# Changing a nanobody against a RelE/StbE family toxin

The target was an addiction module RelE/StbE family toxin from Alphaproteobacteria: MRIRATSSAERDLVGIRRYISVDNPRAAQRVVGRIRSSAMRLVDQPEIGRPGERDGTREWVVSGLPYIIVYRVDWTRAEIVLLNVFHGAQDR

The starting nanobody, numbered sequentially like the target: EVQLQASGGGLVQAGGSLRLSCAASRSISSLLFMGWYRQAPGKQRELVASIFSGGKTVYPDSVKGRFAISRDNAENTVYLQMNSLKPEDTAVYYCNTIDDDVVAFWGQGTQVTVSS

Structure prediction before any mutation:
């Protein structure tokens, strides 16, 4: 299986990086790296995330960070499609 | 390594207030993030307040306007002021922090019980 990020997911990651970079640019890069690294877990275990708020989506909590990856599994294309990355306090 | 000591939980009537405290073993001005989470029986742990190193705060809609996170750098302590409490706020509350190497640390829980 391979990972594909939608433009919405990429915008979310840029937003997270920018938000943290105001005060801590080095930590911002590390946080985004941890989110991307955590998403790689989905390649091996596509259904490890819990059922998401929207039908057909799943949610994977990034361990130790306040971020949630929203994704879906496209079995036809053998893809993990990243839809969004939210702060755990955000409405999704 | 950061040690966190949470306190201030207890029993309160609906509409009441509590203030939780989270004391850190080192300077909180060097931490990337401090947050409060809660977990009710049979539910998943959820974030209820966060403060980043620059002072920006984020709350979910369920507590926005009722809960306020703040910090006191001189006391190395983060607070959660909880107002207009409801029975659905009943949970064990945990504080956590993330340092500038993006390593997470957790405090022990403190029980908050809101009676009707």
């Amino acid at each position: 299986m391979r990972i594909r990020a939608t433009s919405s997911a990429e915008r979310d990651l840029v937003g997270i990086r920018r938000y943290i970079s105001v005060d801590n640019p080095r930590a911002a890069q590390r946080v985004v790296g941890r989110i991307r690294s955590s998403a790689m877990r989905l390649v091996d275990q596509p259904e490890i995330g819990r059922p998401g708020e929207r039908d057909g989506t799943r949610e994977w909590v990034v361990s130790g960070l306040p971020y949630i990856i929203v994704y879906r599994v496209d079995w036809t294309r053998a893809e993990i499609v990243l839809l969004n990355v939210f702060h755990g306090a955000q409405d999704r | 390594e950061v040690q966190l000591q949470a306190s201030g939980g207890g029993l309160v009537q609906a509409g009441g207030s509590l203030r939780l405290s989270c004391a850190a073993s080192r300077s909180i001005s060097s931490l990337l993030f401090m947050g409060w989470y809660r977990q009710a029986p049979g539910k998943q742990r959820e974030l209820v307040a966060s403060i980043f190193s620059g002072g920006k705060t984020v709350y979910p809609d369920s507590v926005k306007g009722r809960f306020a996170i703040s910090r006191d750098n001189a006391e190395n302590t983060v607070y959660l002021q909880m107002n207009s409490l409801k029975p659905e706020d009943t949970a064990v509350y945990y504080c956590n922090t993330i340092d500038d190497d993006v390593v997470a640390f957790w405090g022990q829980g403190t029980q908050v019980t809101v009676s009707s």

Nothing was measured in a lab; every structure and outcome here came from computational prediction.

## 1. Y59G and A104T

The first variant paired Y59G in CDR2 with A104T in CDR3 and ranked level with the parent, the starting design. Binder position 59 only grazed the target's A89 either way. T104 kept alanine's packing against target G64 and added a backbone hydrogen bond there, without net benefit. Neither change was kept.

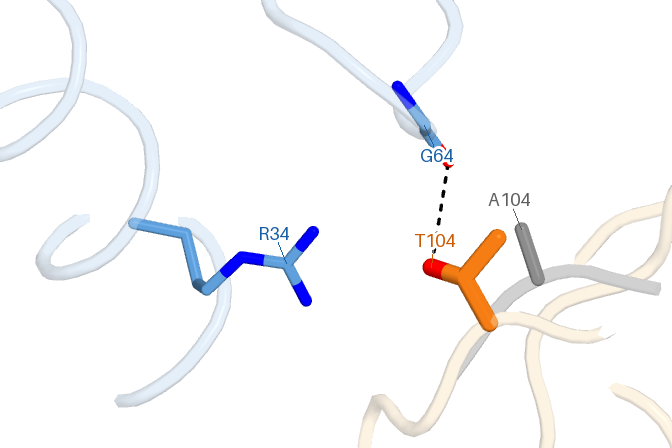
A104T beside target R34 and G64, with the old side chain gray, the new one orange and target residues blue. Dashes in these pictures mark polar contacts in a single prediction; the text follows the consensus of the predictions, so the two can differ.

## 2. L32F and F52W

Together, L32F in CDR1 and F52W in CDR2 were predicted to be harmless but no help. Where leucine had touched target A27, phenylalanine also reached I20 and N24. W52 stayed against target Y19 and I20 but lost H87, while binder D100 gained a hydrogen bond to N24. The parent stayed.

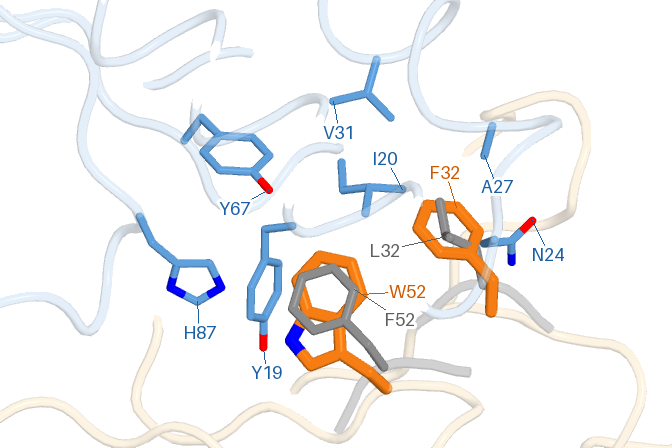
L32F and F52W among target Y19, I20, N24, A27 and H87.

## 3. F52W and K56R

Combining F52W with K56R, also in CDR2, gave a variant predicted to bind better, and it became the parent. W52 traded target H87 for P66 and Y67 while keeping Y19 and I20. Arginine lay against Y19 as lysine had. The broader indole may have suited this hydrophobic patch, but neither change could be credited alone.

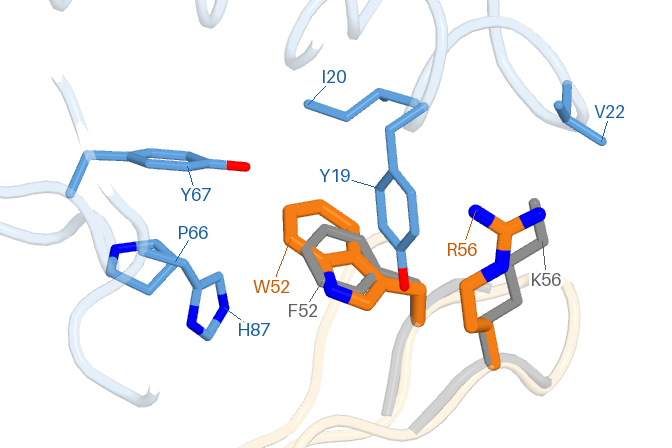
F52W and K56R near target Y19, I20, P66 and Y67.

## 4. V58Q

V58Q in CDR2 was computed to be favorable and was carried forward. Valine had merely rested against the target's H87. Glutamine kept that packing and added a hydrogen bond, suggesting that this histidine was better served by a polar partner.

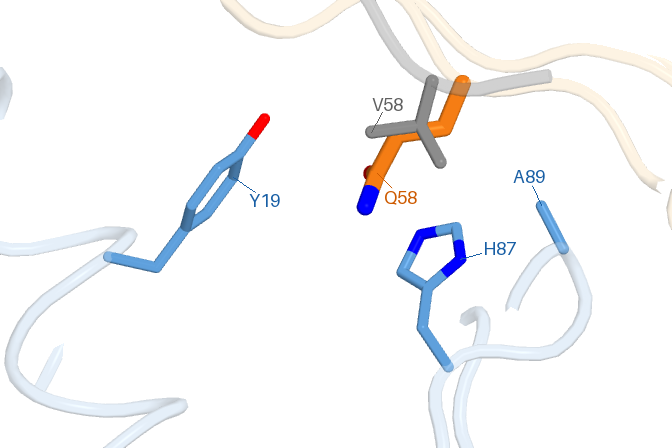
V58Q with target Y19, H87 and A89.

## 5. S50R

With S50R in CDR2, the variant ranked far lower and was dropped. The small serine had only brushed target H87, and with arginine the complex could not be modelled reliably. A long, positively charged side chain may have been hard to accommodate there.

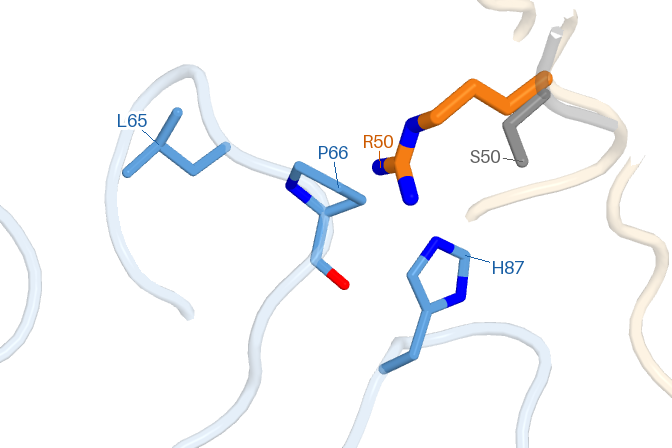
S50R, laid onto the parent's pose, near target L65, P66 and H87.

## 6. Q58W

The Q58W variant was predicted to bind worse, so glutamine stayed. Tryptophan leaned on target H87 and G88 but gave up the hydrogen bond to H87. Binder V102 gained packing with target R34, while binder P60 and D101 lost, respectively, contact with A89 and a salt bridge to R26. Bulk apparently could not replace a well-placed amide.

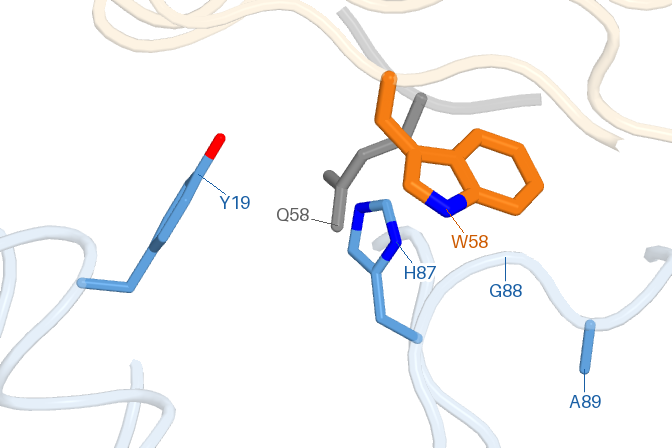
Q58W beside target H87, G88 and A89.

## 7. L32R

L32R was predicted to be very harmful and was discarded. Leucine had sat against A27 in a target helix, whereas the arginine variant had no dependable placement. Since phenylalanine had been tolerated in variant 2, this spot probably preferred a nonpolar side chain to a charged one.

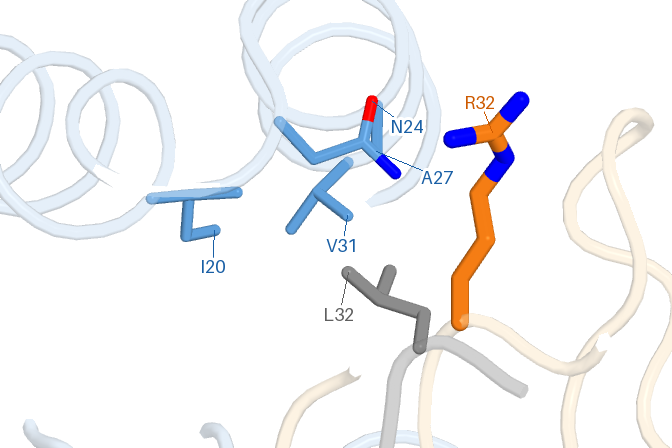
L32R near target I20, N24, A27 and V31.

## 8. Q58R and N96D

Making Q58R alongside N96D in CDR3 was computed to be strongly unfavorable, and both were set aside. In the parent, Q58 hydrogen-bonded to target H87 and N96 to the backbone of target G64. The variant's binding mode was too uncertain to read, and this pairing could not show which change was responsible.

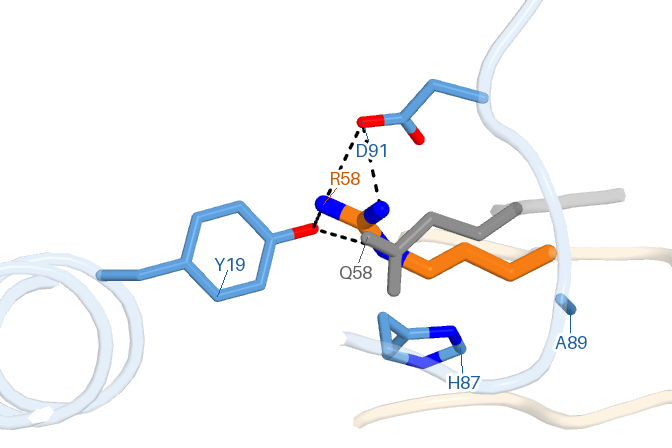
Q58R near target Y19, H87, A89 and D91.

## 9. R56H and Y59N

The variant carrying R56H and Y59N ranked lower and was not adopted. In this parent, R56 packed against target Y19 and V22, hydrogen-bonded to the Y19 backbone and formed a salt bridge with D23. The shorter histidine retained only the Y19 packing. Binder position 59 remained marginal, making R56H the likelier cause, though it was not isolated.

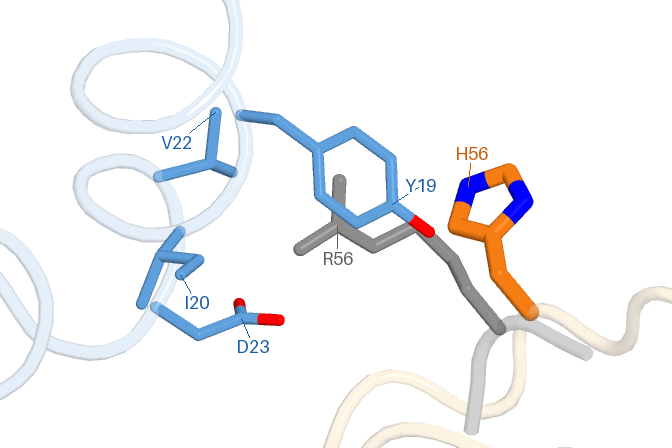
R56H with target Y19, V22 and D23.

## 10. N96D

On its own, N96D was predicted to bind much worse and was rejected. No trustworthy complex emerged. Asparagine's amide can donate a hydrogen bond to a backbone carbonyl, such as that of target G64; aspartate cannot, and brings a negative charge. This change could have sufficed to explain variant 8, leaving Q58R unjudged.

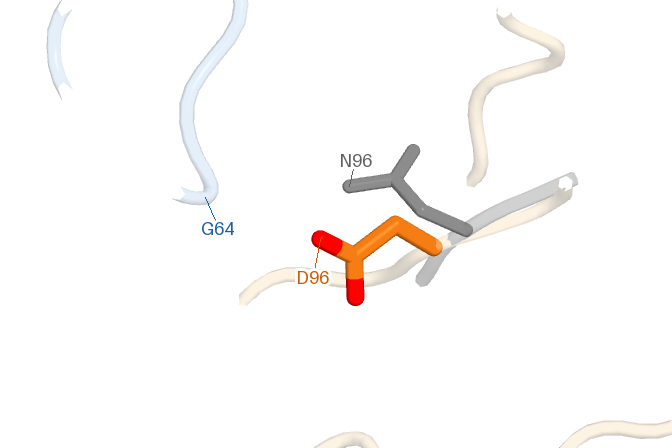
N96D beside target G64.

## 11. S50D

S50D was predicted to be helpful and joined the parent. Aspartate turned serine's glancing contact with target H87 into a hydrogen bond, although binder D101 lost its salt bridge to target R26. Read alongside S50R, this suggested that the histidine favored a short acceptor over a long cation.

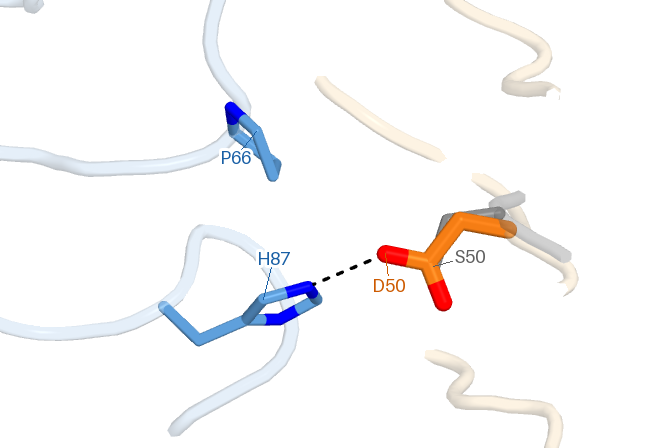
S50D with target P66 and H87.

## 12. F33Y and Y59I

F33Y in CDR1, made with Y59I, ranked higher, and both changes were retained. Tyrosine packed against target P66 as phenylalanine had, and I59 remained almost clear of target A89. Framework residue L47 of the binder gained packing with A89. These modest differences did not clearly explain the improvement or assign it to either change.

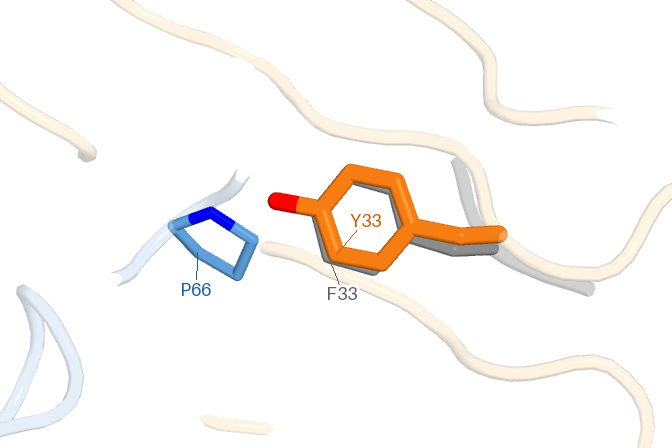
F33Y against target P66.

## 13. S53H and G54R

The CDR2 changes S53H and G54R were computed to be neutral, leaving the parent in place. Both positions had only skimmed target D23. H53 now packed against it, and R54 touched V22 and D23, with a backbone hydrogen bond to D23. Binder L32 lost target N24, and binder V102 exchanged packing on R34 for A27, so gains and losses may have cancelled.

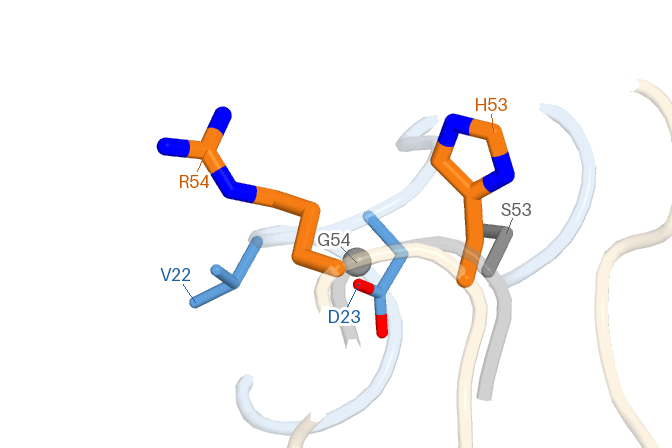
S53H and G54R beside target V22 and D23.

## 14. N96W

The prediction for N96W was unfavorable, and asparagine was kept. Tryptophan spread across target G64, L65 and P66 but lost the hydrogen bond to the G64 backbone. Binder W52 gained target P66, while binder L32 and L47 lost N24 and A89, respectively. As with N96D, removing the amide seemed costly.

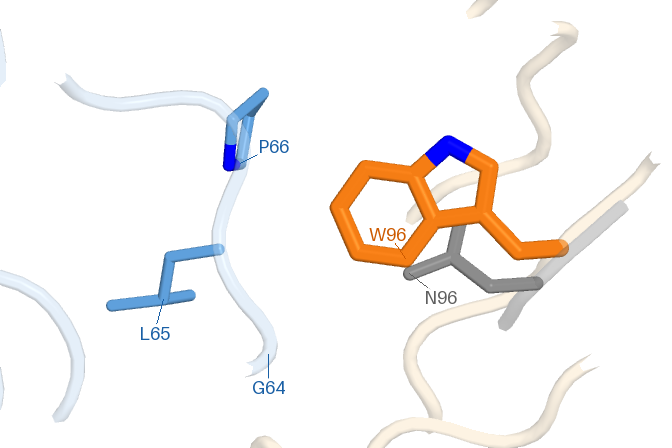
N96W along target G64, L65 and P66.

## 15. I98Y

I98Y in CDR3 ranked far below the parent and went no further. Isoleucine had packed against target L65; tyrosine also reached G64 and P66 and hydrogen-bonded to the G64 backbone, while binder L32 lost target N24. The contacts did not account for so large a drop, though the larger ring may have fitted poorly.

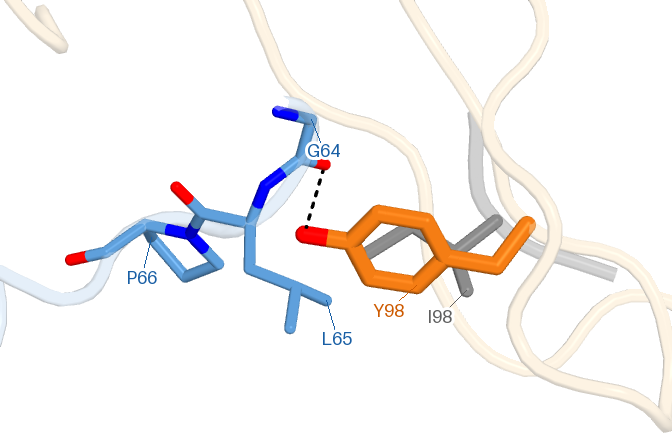
I98Y along target G64, L65 and P66.

## 16. R56Y

Predicted binding was far worse with R56Y, so arginine remained. Tyrosine still lay against target Y19 but lost both the hydrogen bond to its backbone and the contact with V22. Binder W52 gained target P66. Echoing R56H, this suggested that a ring could not match arginine's reach and hydrogen-bonding tip.

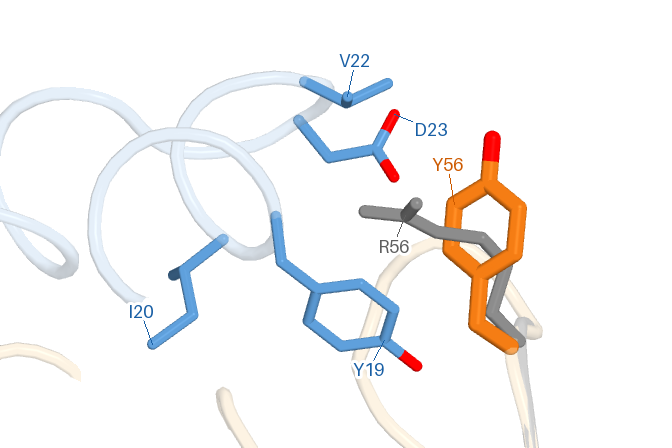
R56Y with target Y19, V22 and D23.

## 17. G54Y and D100Y

G54Y, together with D100Y in CDR3, ranked about the same as the parent and was not kept. Y54 went from glycine's slight contact to packing against target V22 and D23, with a backbone hydrogen bond to D23; binder S53 also bonded to D23. Y100 kept its backbone hydrogen bond to target R30 and added packing with N24. However, binder L32 lost N24 and W52 lost target Y67, perhaps offsetting these additions.

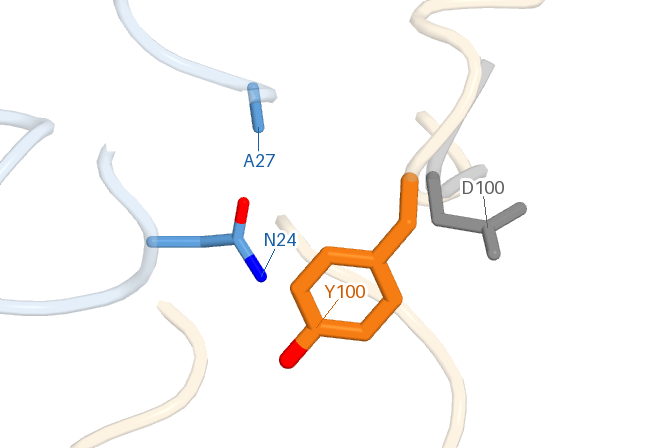
D100Y near target N24 and A27.

## The best design and what the target wanted

Variant 12 was the best overall, carrying F33Y, S50D, F52W, K56R, V58Q and Y59I. It ranked far higher than the start, with a confidently predicted interface.

Its sequence was: EVQLQASGGGLVQAGGSLRLSCAASRSISSLLYMGWYRQAPGKQRELVADIWSGGRTQIPDSVKGRFAISRDNAENTVYLQMNSLKPEDTAVYYCNTIDDDVVAFWGQGTQVTVSS

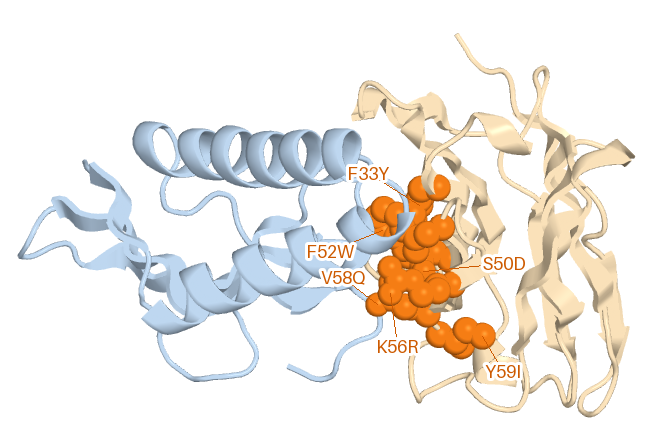
The final complex, with the target pale blue, the binder pale orange and side chains differing from the start as orange spheres.

The predictions favored specific polar partners: binder D50 and Q58 for target H87, and the amide of binder N96 for the G64 backbone. They also favored a long, flexible arginine at binder position 56, lying along target Y19 and V22.

Hydrophobic packing carried much of the rest. Binder W52 met target Y19, I20 and Y67, binder Y33 met P66, binder L32 met N24 and A27, and binder I98 met L65. Binder V102, never varied, lay against target R30, V31, R34 and L65. Binder position 59 stayed peripheral.

The predictions argued against arginine at binder positions 32 and 50, aspartate at 96, and large aromatic rings at 56, 58, 96 and 98. Enlarging binder residues 53 and 54 toward target D23 brought no net gain in the combinations tried. Overall, they favored completing hydrogen bonds with well-fitted side chains over simply covering more surface.